Scientist: This site on PtsN, the PTS IIA-like nitrogen-regulatory protein, mixes hydrophobic side chains with charged ones, so a binder has to cover greasy surface without stranding charges away from water.

The target is: MKFTELLTPQTLRQGMISSSKKRVFESIARIVEEQLPMENGEQYCFDCLFNREKLGNSGLGGGVAMPKGRLPQGTKPIGVFIQLETPIEYDAADKRDVDLIFAVLIPENMCSDYALCLPKLADYLMDKSLCKQLRSAKSADEIWKIFLHYDQCENEPSESDEEDTPISMPDNAEE

The starting minibinder, 80 residues long, is: SSRRRYSPEEREEVRRRLVRFLRERGYDEVADQAERAFRGSVEDLKELMVRIFDLSDPIFREGLPLVAALKDIIEMLEEQ

Backbone model:
Amino acid sequence: MKFTELLTPQTLRQGMISSSKKRVFESIARIVEEQLPMENGEQYCFDCLFNREKLGNSGLGGGVAMPKGRLPQGTKPIGVFIQLETPIEYDAADKRDVDLIFAVLIPENMCSDYALCLPKLADYLMDKSLCKQLRSAKSADEIWKIFLHYDQCENEPSESDEEDTPISMPDNAEE
Amino acid sequence: SSRRRYSPEEREEVRRRLVRFLRERGYDEVADQAERAFRGSVEDLKELMVRIFDLSDPIFREGLPLVAALKDIIEMLEEQ
């Protein structure tokens, strides 16, 4: 599975300011509703995210979280990525505050298709080189390019990459 | 190893292992749902998968083989 099968440039936020996990979930729900306007869509998405979080903390460690939510049948899966300007308290198992959040929202009829894919996506998201690039990004466009590049390298036929040469962000002329 | 087709005996083994897995982790209501779903329709198994999707966290590795088997069984039953 590729990050860019879930993300679009419109579901990325760089340098977002938020004060709490709940506020972040509200922001995620609003972003999703903007992409898929539905009756009560923002409240629906927020409730799914918040209620799911009560079942188990979505913190992956290392300041990264991957909360999950459901979307109504007939919609497409949506990912939302947020890089927070300042880490927030998250009660993650490693006690680190979180600054990288990748929310995944899946239509109810597609949960079986994604149940095996999401743990693998979480492993990719925990890649130290990827996280370093995402934290250093200065715009949502840079974040998009980072994910595009990672997906291209991850989907290429496997070869012996240099173990100490992680996937790097492509040259970005924006700077 | 993952299999594309499941005999009645293999489906029963998947049911038993999934129920045990859920009960060992305190998900008794979902385990009860699993017991019923394996005797019910493919739609009951799909509802079970939604419940399991909701319960799993991103690091839920121990149950992945059982989730894979459940997914294969659902797909097999949908094909008739």

Colleague: Every verdict on binding here comes from a prediction, and the structures too are computed, not measured. The binder uses helices 3 and 4 and the loop between them.

Scientist: What does Val50Leu, in helix 3, do?

Colleague: Predicted binding is stronger, and this mutant becomes the template, the design that carries forward. Valine touches target Arg70 and Cys111; the longer leucine also reaches Glu108. The pose shifts and binder Lys71 gains a salt bridge to target Asp113, so the benefit may be partly indirect.

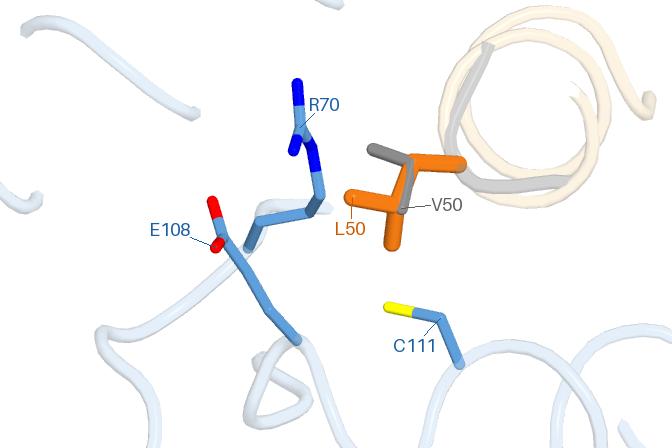
Val50Leu, with the old side chain gray, the new one orange, and target Arg70, Glu108 and Cys111 blue. The close-ups each come from a single predicted structure, whose polar contacts are dashed; the text follows the consensus of the predictions, so the two can differ.

Scientist: And Asp57Ile, in helix 4?

Colleague: It makes predicted binding far stronger and joins the template. Aspartate only grazes target Arg52 and Asn57, whereas isoleucine settles against Met66, Leu118 and Pro119, a nonpolar patch that probably suits hydrocarbon much better than charge. The binder repositions, trading Ser56's hydrogen bonds with target Lys68 for one from its own Leu55 backbone.

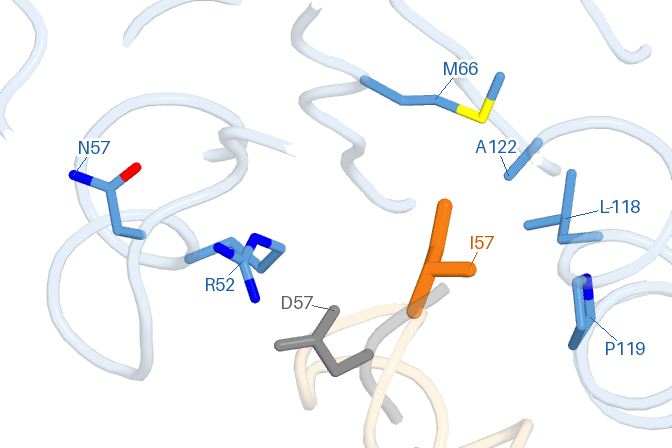
Asp57Ile with target Met66, Leu118 and Pro119.

Scientist: What about Pro58Met next door?

Colleague: Predicted binding weakens, so proline stays. Neither residue holds a consistent target contact in this comparison, leaving the result unexplained by contacts. Proline's rigidity may help shape the start of helix 4.

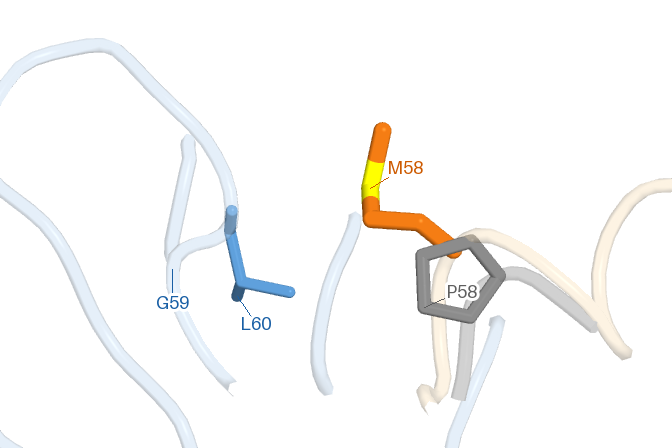
Pro58Met with target Gly59 and Leu60.

Scientist: How does Tyr27Leu+Leu50Phe fare?

Colleague: Far weaker in predicted binding, and the mutant cannot be placed reliably. In the template, binder loop residue Tyr27 brushes target Leu55, while Leu50 fits against target Arg70, Glu108 and Cys111. A phenyl ring may be too bulky there, but either mutation could be responsible.

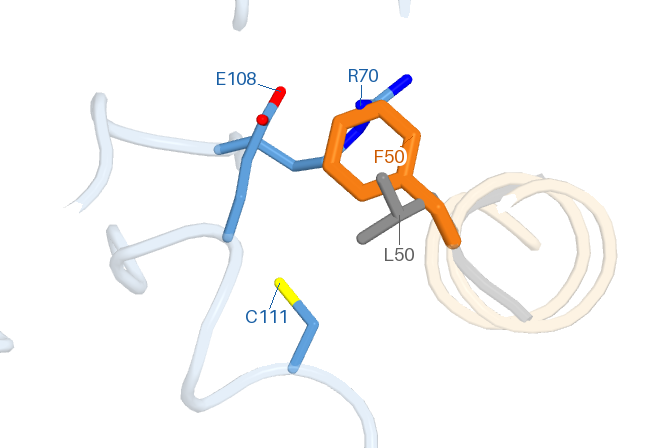
Leu50Phe overlaid on the template's pose, with target Arg70, Glu108 and Cys111.

Scientist: What happens with Ile57Pro?

Colleague: Predicted binding is much weaker. Proline keeps target Pro119 but gives up Met66 and Leu118, and binder Phe60 loses target Lys68 and Pro119. The compact ring presumably cannot reach across the hydrophobic patch.

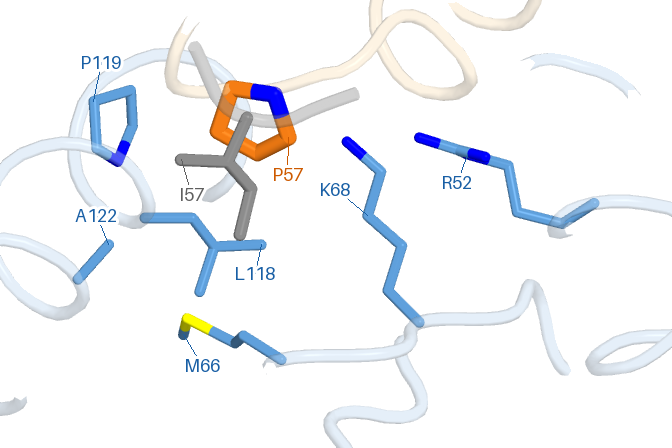
Ile57Pro with target Met66, Lys68, Leu118 and Pro119.

Scientist: And Leu55Tyr, in the binder's connecting loop?

Colleague: That mutant is predicted to bind far more weakly. Tyrosine meets the target's Leu55, but this position's backbone hydrogen bond to target Lys68 disappears. The pose moves, separating binder Ile57 from target Pro119 and binder Phe60 from target Lys68 and Ala115. New hydrogen bonds from neighboring residues apparently do not compensate.

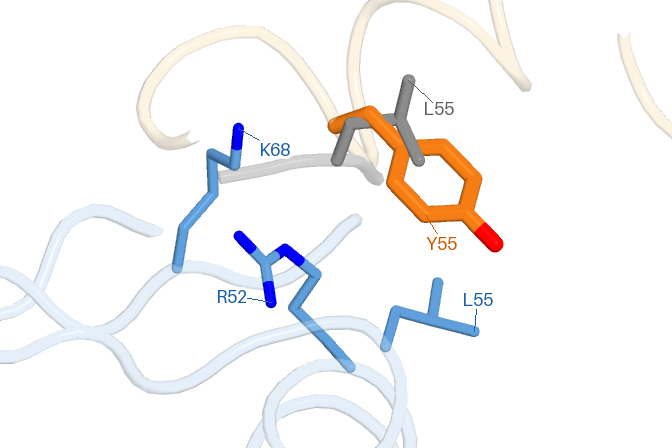
Leu55Tyr with target Arg52, Leu55 and Lys68.

Scientist: What does Ser56Asp do in that loop?

Colleague: Predicted binding is about the same, so the template keeps serine. Serine skims target Arg52, Asn57 and Lys68, while aspartate forms a salt bridge with Arg52. The cost of taking water from both charges may cancel their attraction.

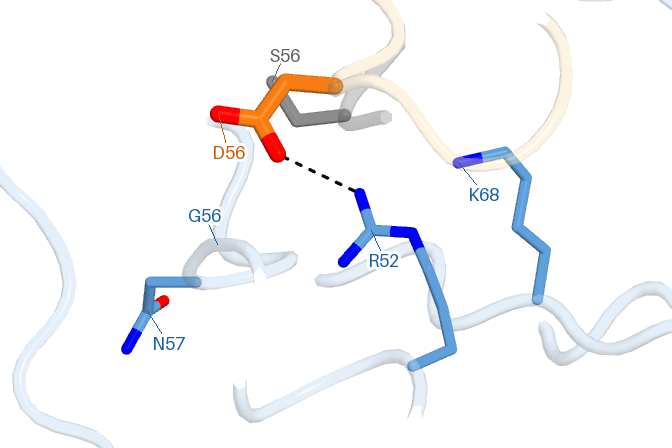
Ser56Asp with target Arg52, Asn57 and Lys68.

Scientist: How about Ile57Leu?

Colleague: Weaker binding is predicted. Leucine touches the same target residues, Met66, Leu118 and Pro119, although binder Phe60 loses target Lys68. Since the two isomers are similarly hydrophobic, shape probably matters: isoleucine branches nearer the backbone and may fit more snugly.

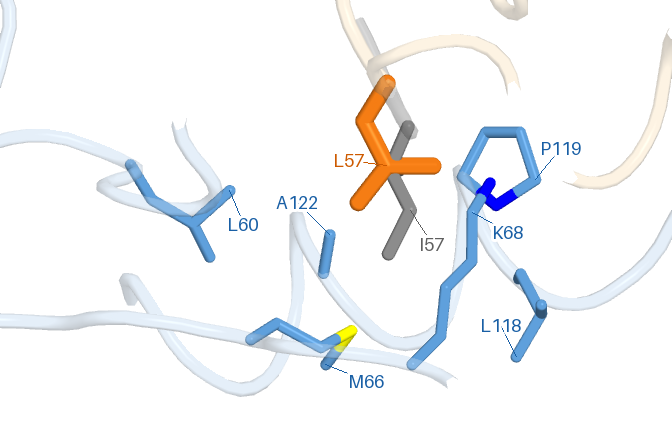
Ile57Leu with target Met66, Leu118 and Pro119.

Scientist: Further along helix 4, what about Lys71Met?

Colleague: It weakens predicted binding. Lysine lies along target Ser112, Asp113 and Leu116 and pairs its charge with Asp113. Methionine retains only Ser112 and Leu116, suggesting that the aspartate needs a polar partner. Binder Ile57 also loses target Leu118 and Pro119, which may contribute.

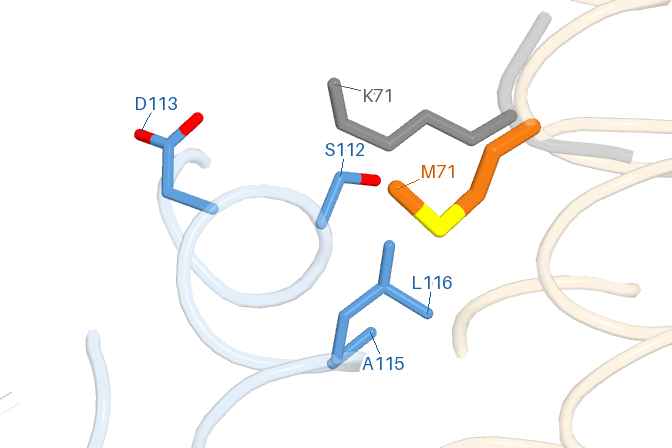
Lys71Met with target Ser112, Asp113 and Leu116.

Scientist: And Arg51Ser+Arg61Lys?

Colleague: Together they strengthen predicted binding, and both enter the template. Position 51, in helix 3, has no lasting target contact with either residue. In helix 4, Lys61 preserves arginine's contact with target Pro119 and its salt bridge to Asp123, but drops the hydrogen bond to Pro119's backbone. These contacts don't explain the gain, and neither mutation can be credited alone.

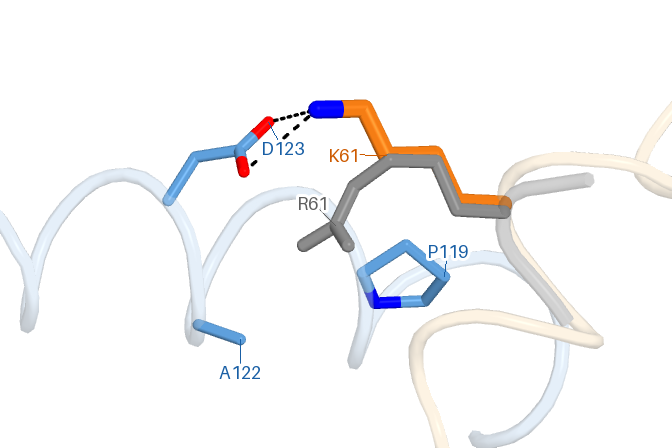
Arg61Lys with target Pro119, Ala122 and Asp123.

Scientist: What comes of Phe53Thr+Lys61Tyr?

Colleague: Much weaker predicted binding, with no dependable bound arrangement. The template's Phe53, in helix 3, nestles among target Lys68, Arg70, Ile106, Cys111, Ala115 and Leu118. Small, polar threonine would probably underfill that pocket, while tyrosine cannot reproduce lysine's salt bridge to target Asp123. Their effects cannot be separated here.

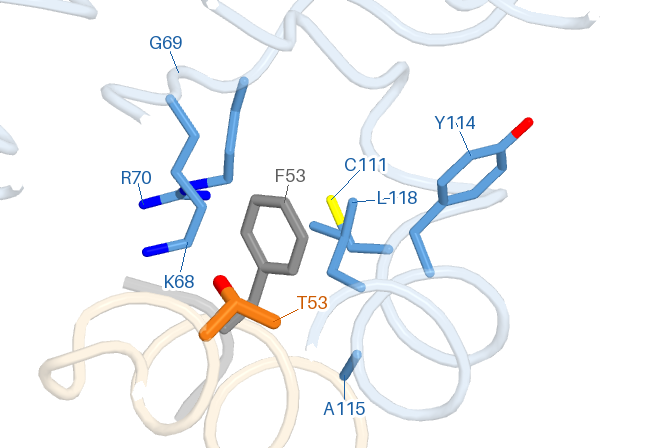
Phe53Thr overlaid on the template's pose, with target Lys68, Cys111, Ala115 and Leu118.

Scientist: What about Phe60Ile, in helix 4?

Colleague: Predicted binding gets stronger, making this the template. Phenylalanine touches target Lys68, Ala115 and Pro119, and isoleucine keeps just Pro119, so the contacts offer no clear reason. Perhaps the smaller side chain sits with less strain.

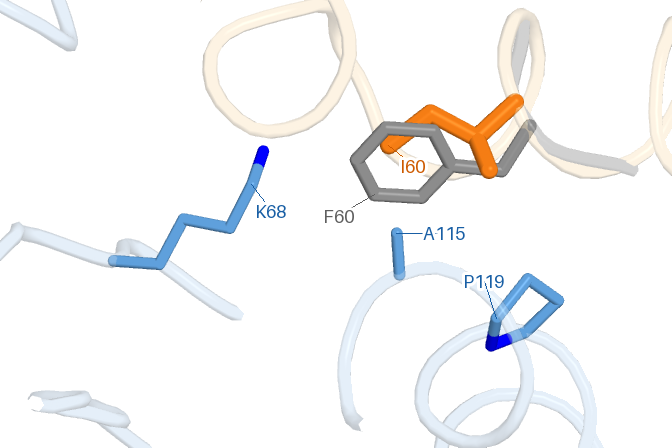
Phe60Ile, the old binder overlaid on the new pose, with target Lys68, Ala115 and Pro119.

Scientist: And Lys61Asn?

Colleague: Predicted binding is essentially unchanged, and lysine stays. Asparagine still meets target Pro119, though binder Ile60 no longer does, and the salt bridge to target Asp123 is gone. That suggests the bridge contributes little.

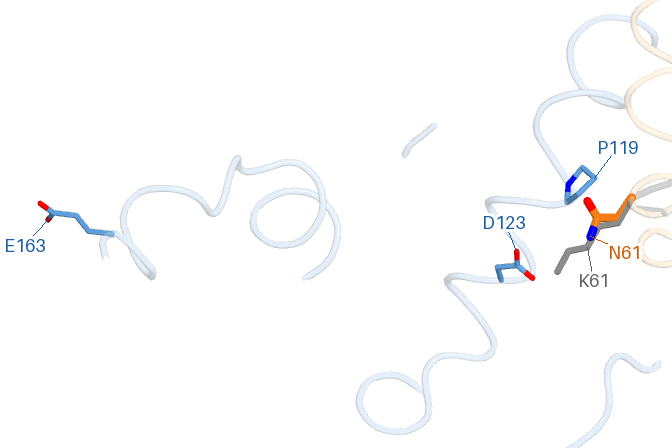
Lys61Asn with target Pro119 and Asp123.

Scientist: How does Asp54Asn, in helix 3, compare?

Colleague: Here predicted binding is weaker. Both residues rest against target Arg52 and Leu55 and make a backbone hydrogen bond to Arg52, but neutral asparagine loses the salt bridge to target Arg70. With shape nearly preserved, charge is the likely cause.

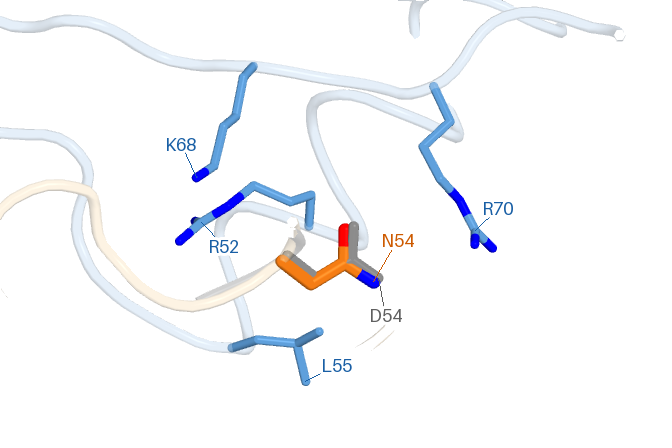
Asp54Asn with target Arg52, Leu55 and Arg70.

Scientist: What does Lys71Tyr do?

Colleague: It leaves predicted binding about level, so the template stands. Tyrosine covers target Ser112, Asp113 and Leu116 as lysine does, with a hydrogen bond to Asp113 replacing the salt bridge. Set beside methionine, this suggests a polar partner can suffice. Binder Glu75 also no longer sits near that aspartate, possibly easing repulsion.

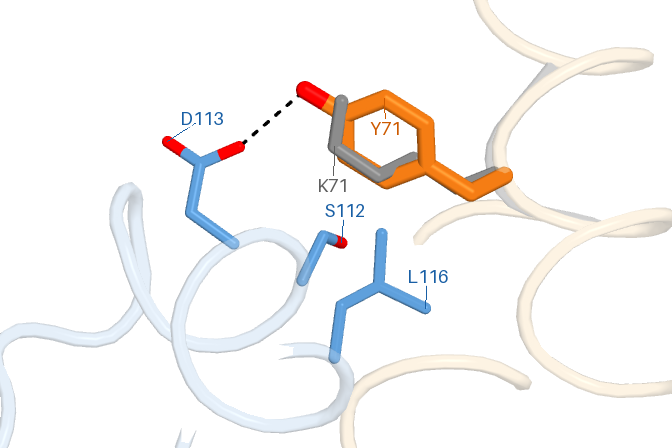
Lys71Tyr with target Ser112, Asp113 and Leu116.

Scientist: And Glu10Val+Phe53Leu?

Colleague: The pair is predicted to bind far more weakly. Position 10, in helix 1, makes no regular target contact either way. Binder Leu53 keeps the backbone hydrogen bond to target Lys68 and touches Cys111 and Ala115, but loses the ring's packing against Lys68, Arg70, Ile106 and Leu118. An underfilled pocket seems likeliest, though Glu10Val could contribute.

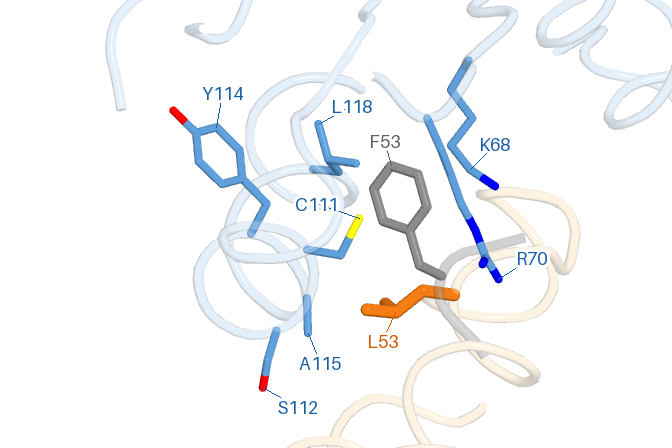
Phe53Leu with target Lys68, Arg70, Cys111, Ala115 and Leu118.

Scientist: What about Leu50Val?

Colleague: Returning to valine weakens predicted binding. It holds target Arg70 but loses Glu108 and Cys111, supporting the idea that leucine's extra reach matters in this template too.

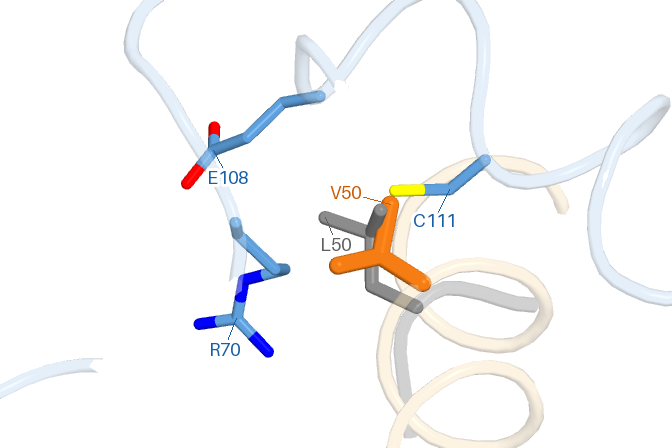
Leu50Val with target Arg70, Glu108 and Cys111.

Scientist: Which design comes out best overall?

Colleague: The one carrying Val50Leu+Arg51Ser+Asp57Ile+Phe60Ile+Arg61Lys. Its predicted binding is far stronger than the starting design's, and its interface is modelled with confidence.

Its sequence is: SSRRRYSPEEREEVRRRLVRFLRERGYDEVADQAERAFRGSVEDLKELMLSIFDLSIPIIKEGLPLVAALKDIIEMLEEQ

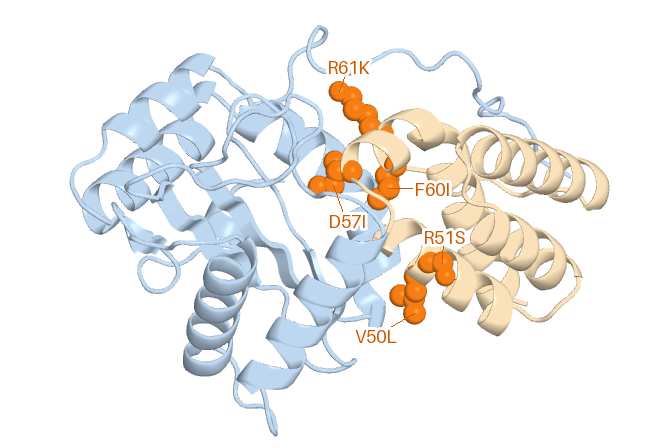
The whole final complex, with the target pale blue, the binder pale orange, and side chains that differ from the start as orange spheres.

Scientist: So what does this target want from a binder?

Colleague: The predictions favor a closely fitted hydrophobic center: isoleucine at 57 against target Met66, Leu118 and Pro119, leucine at 50 reaching target Glu108 and Cys111, and probably phenylalanine at 53, though that evidence comes from double mutants. Around it, they favor aspartate at 54 for target Arg70, a long side chain with a polar tip at 71 for target Asp113, and isoleucine over phenylalanine at 60. They also favor keeping binder Pro58 and Leu55, with the latter's backbone hydrogen bond to target Lys68.

They argue against aspartate, proline or even leucine at 57, tyrosine at 55, methionine at 58 or 71, and shrinking 50 or, probably, 53. Salt bridges need judging individually: the one from 54 appears to matter, while those from 56 and 61 make little predicted difference.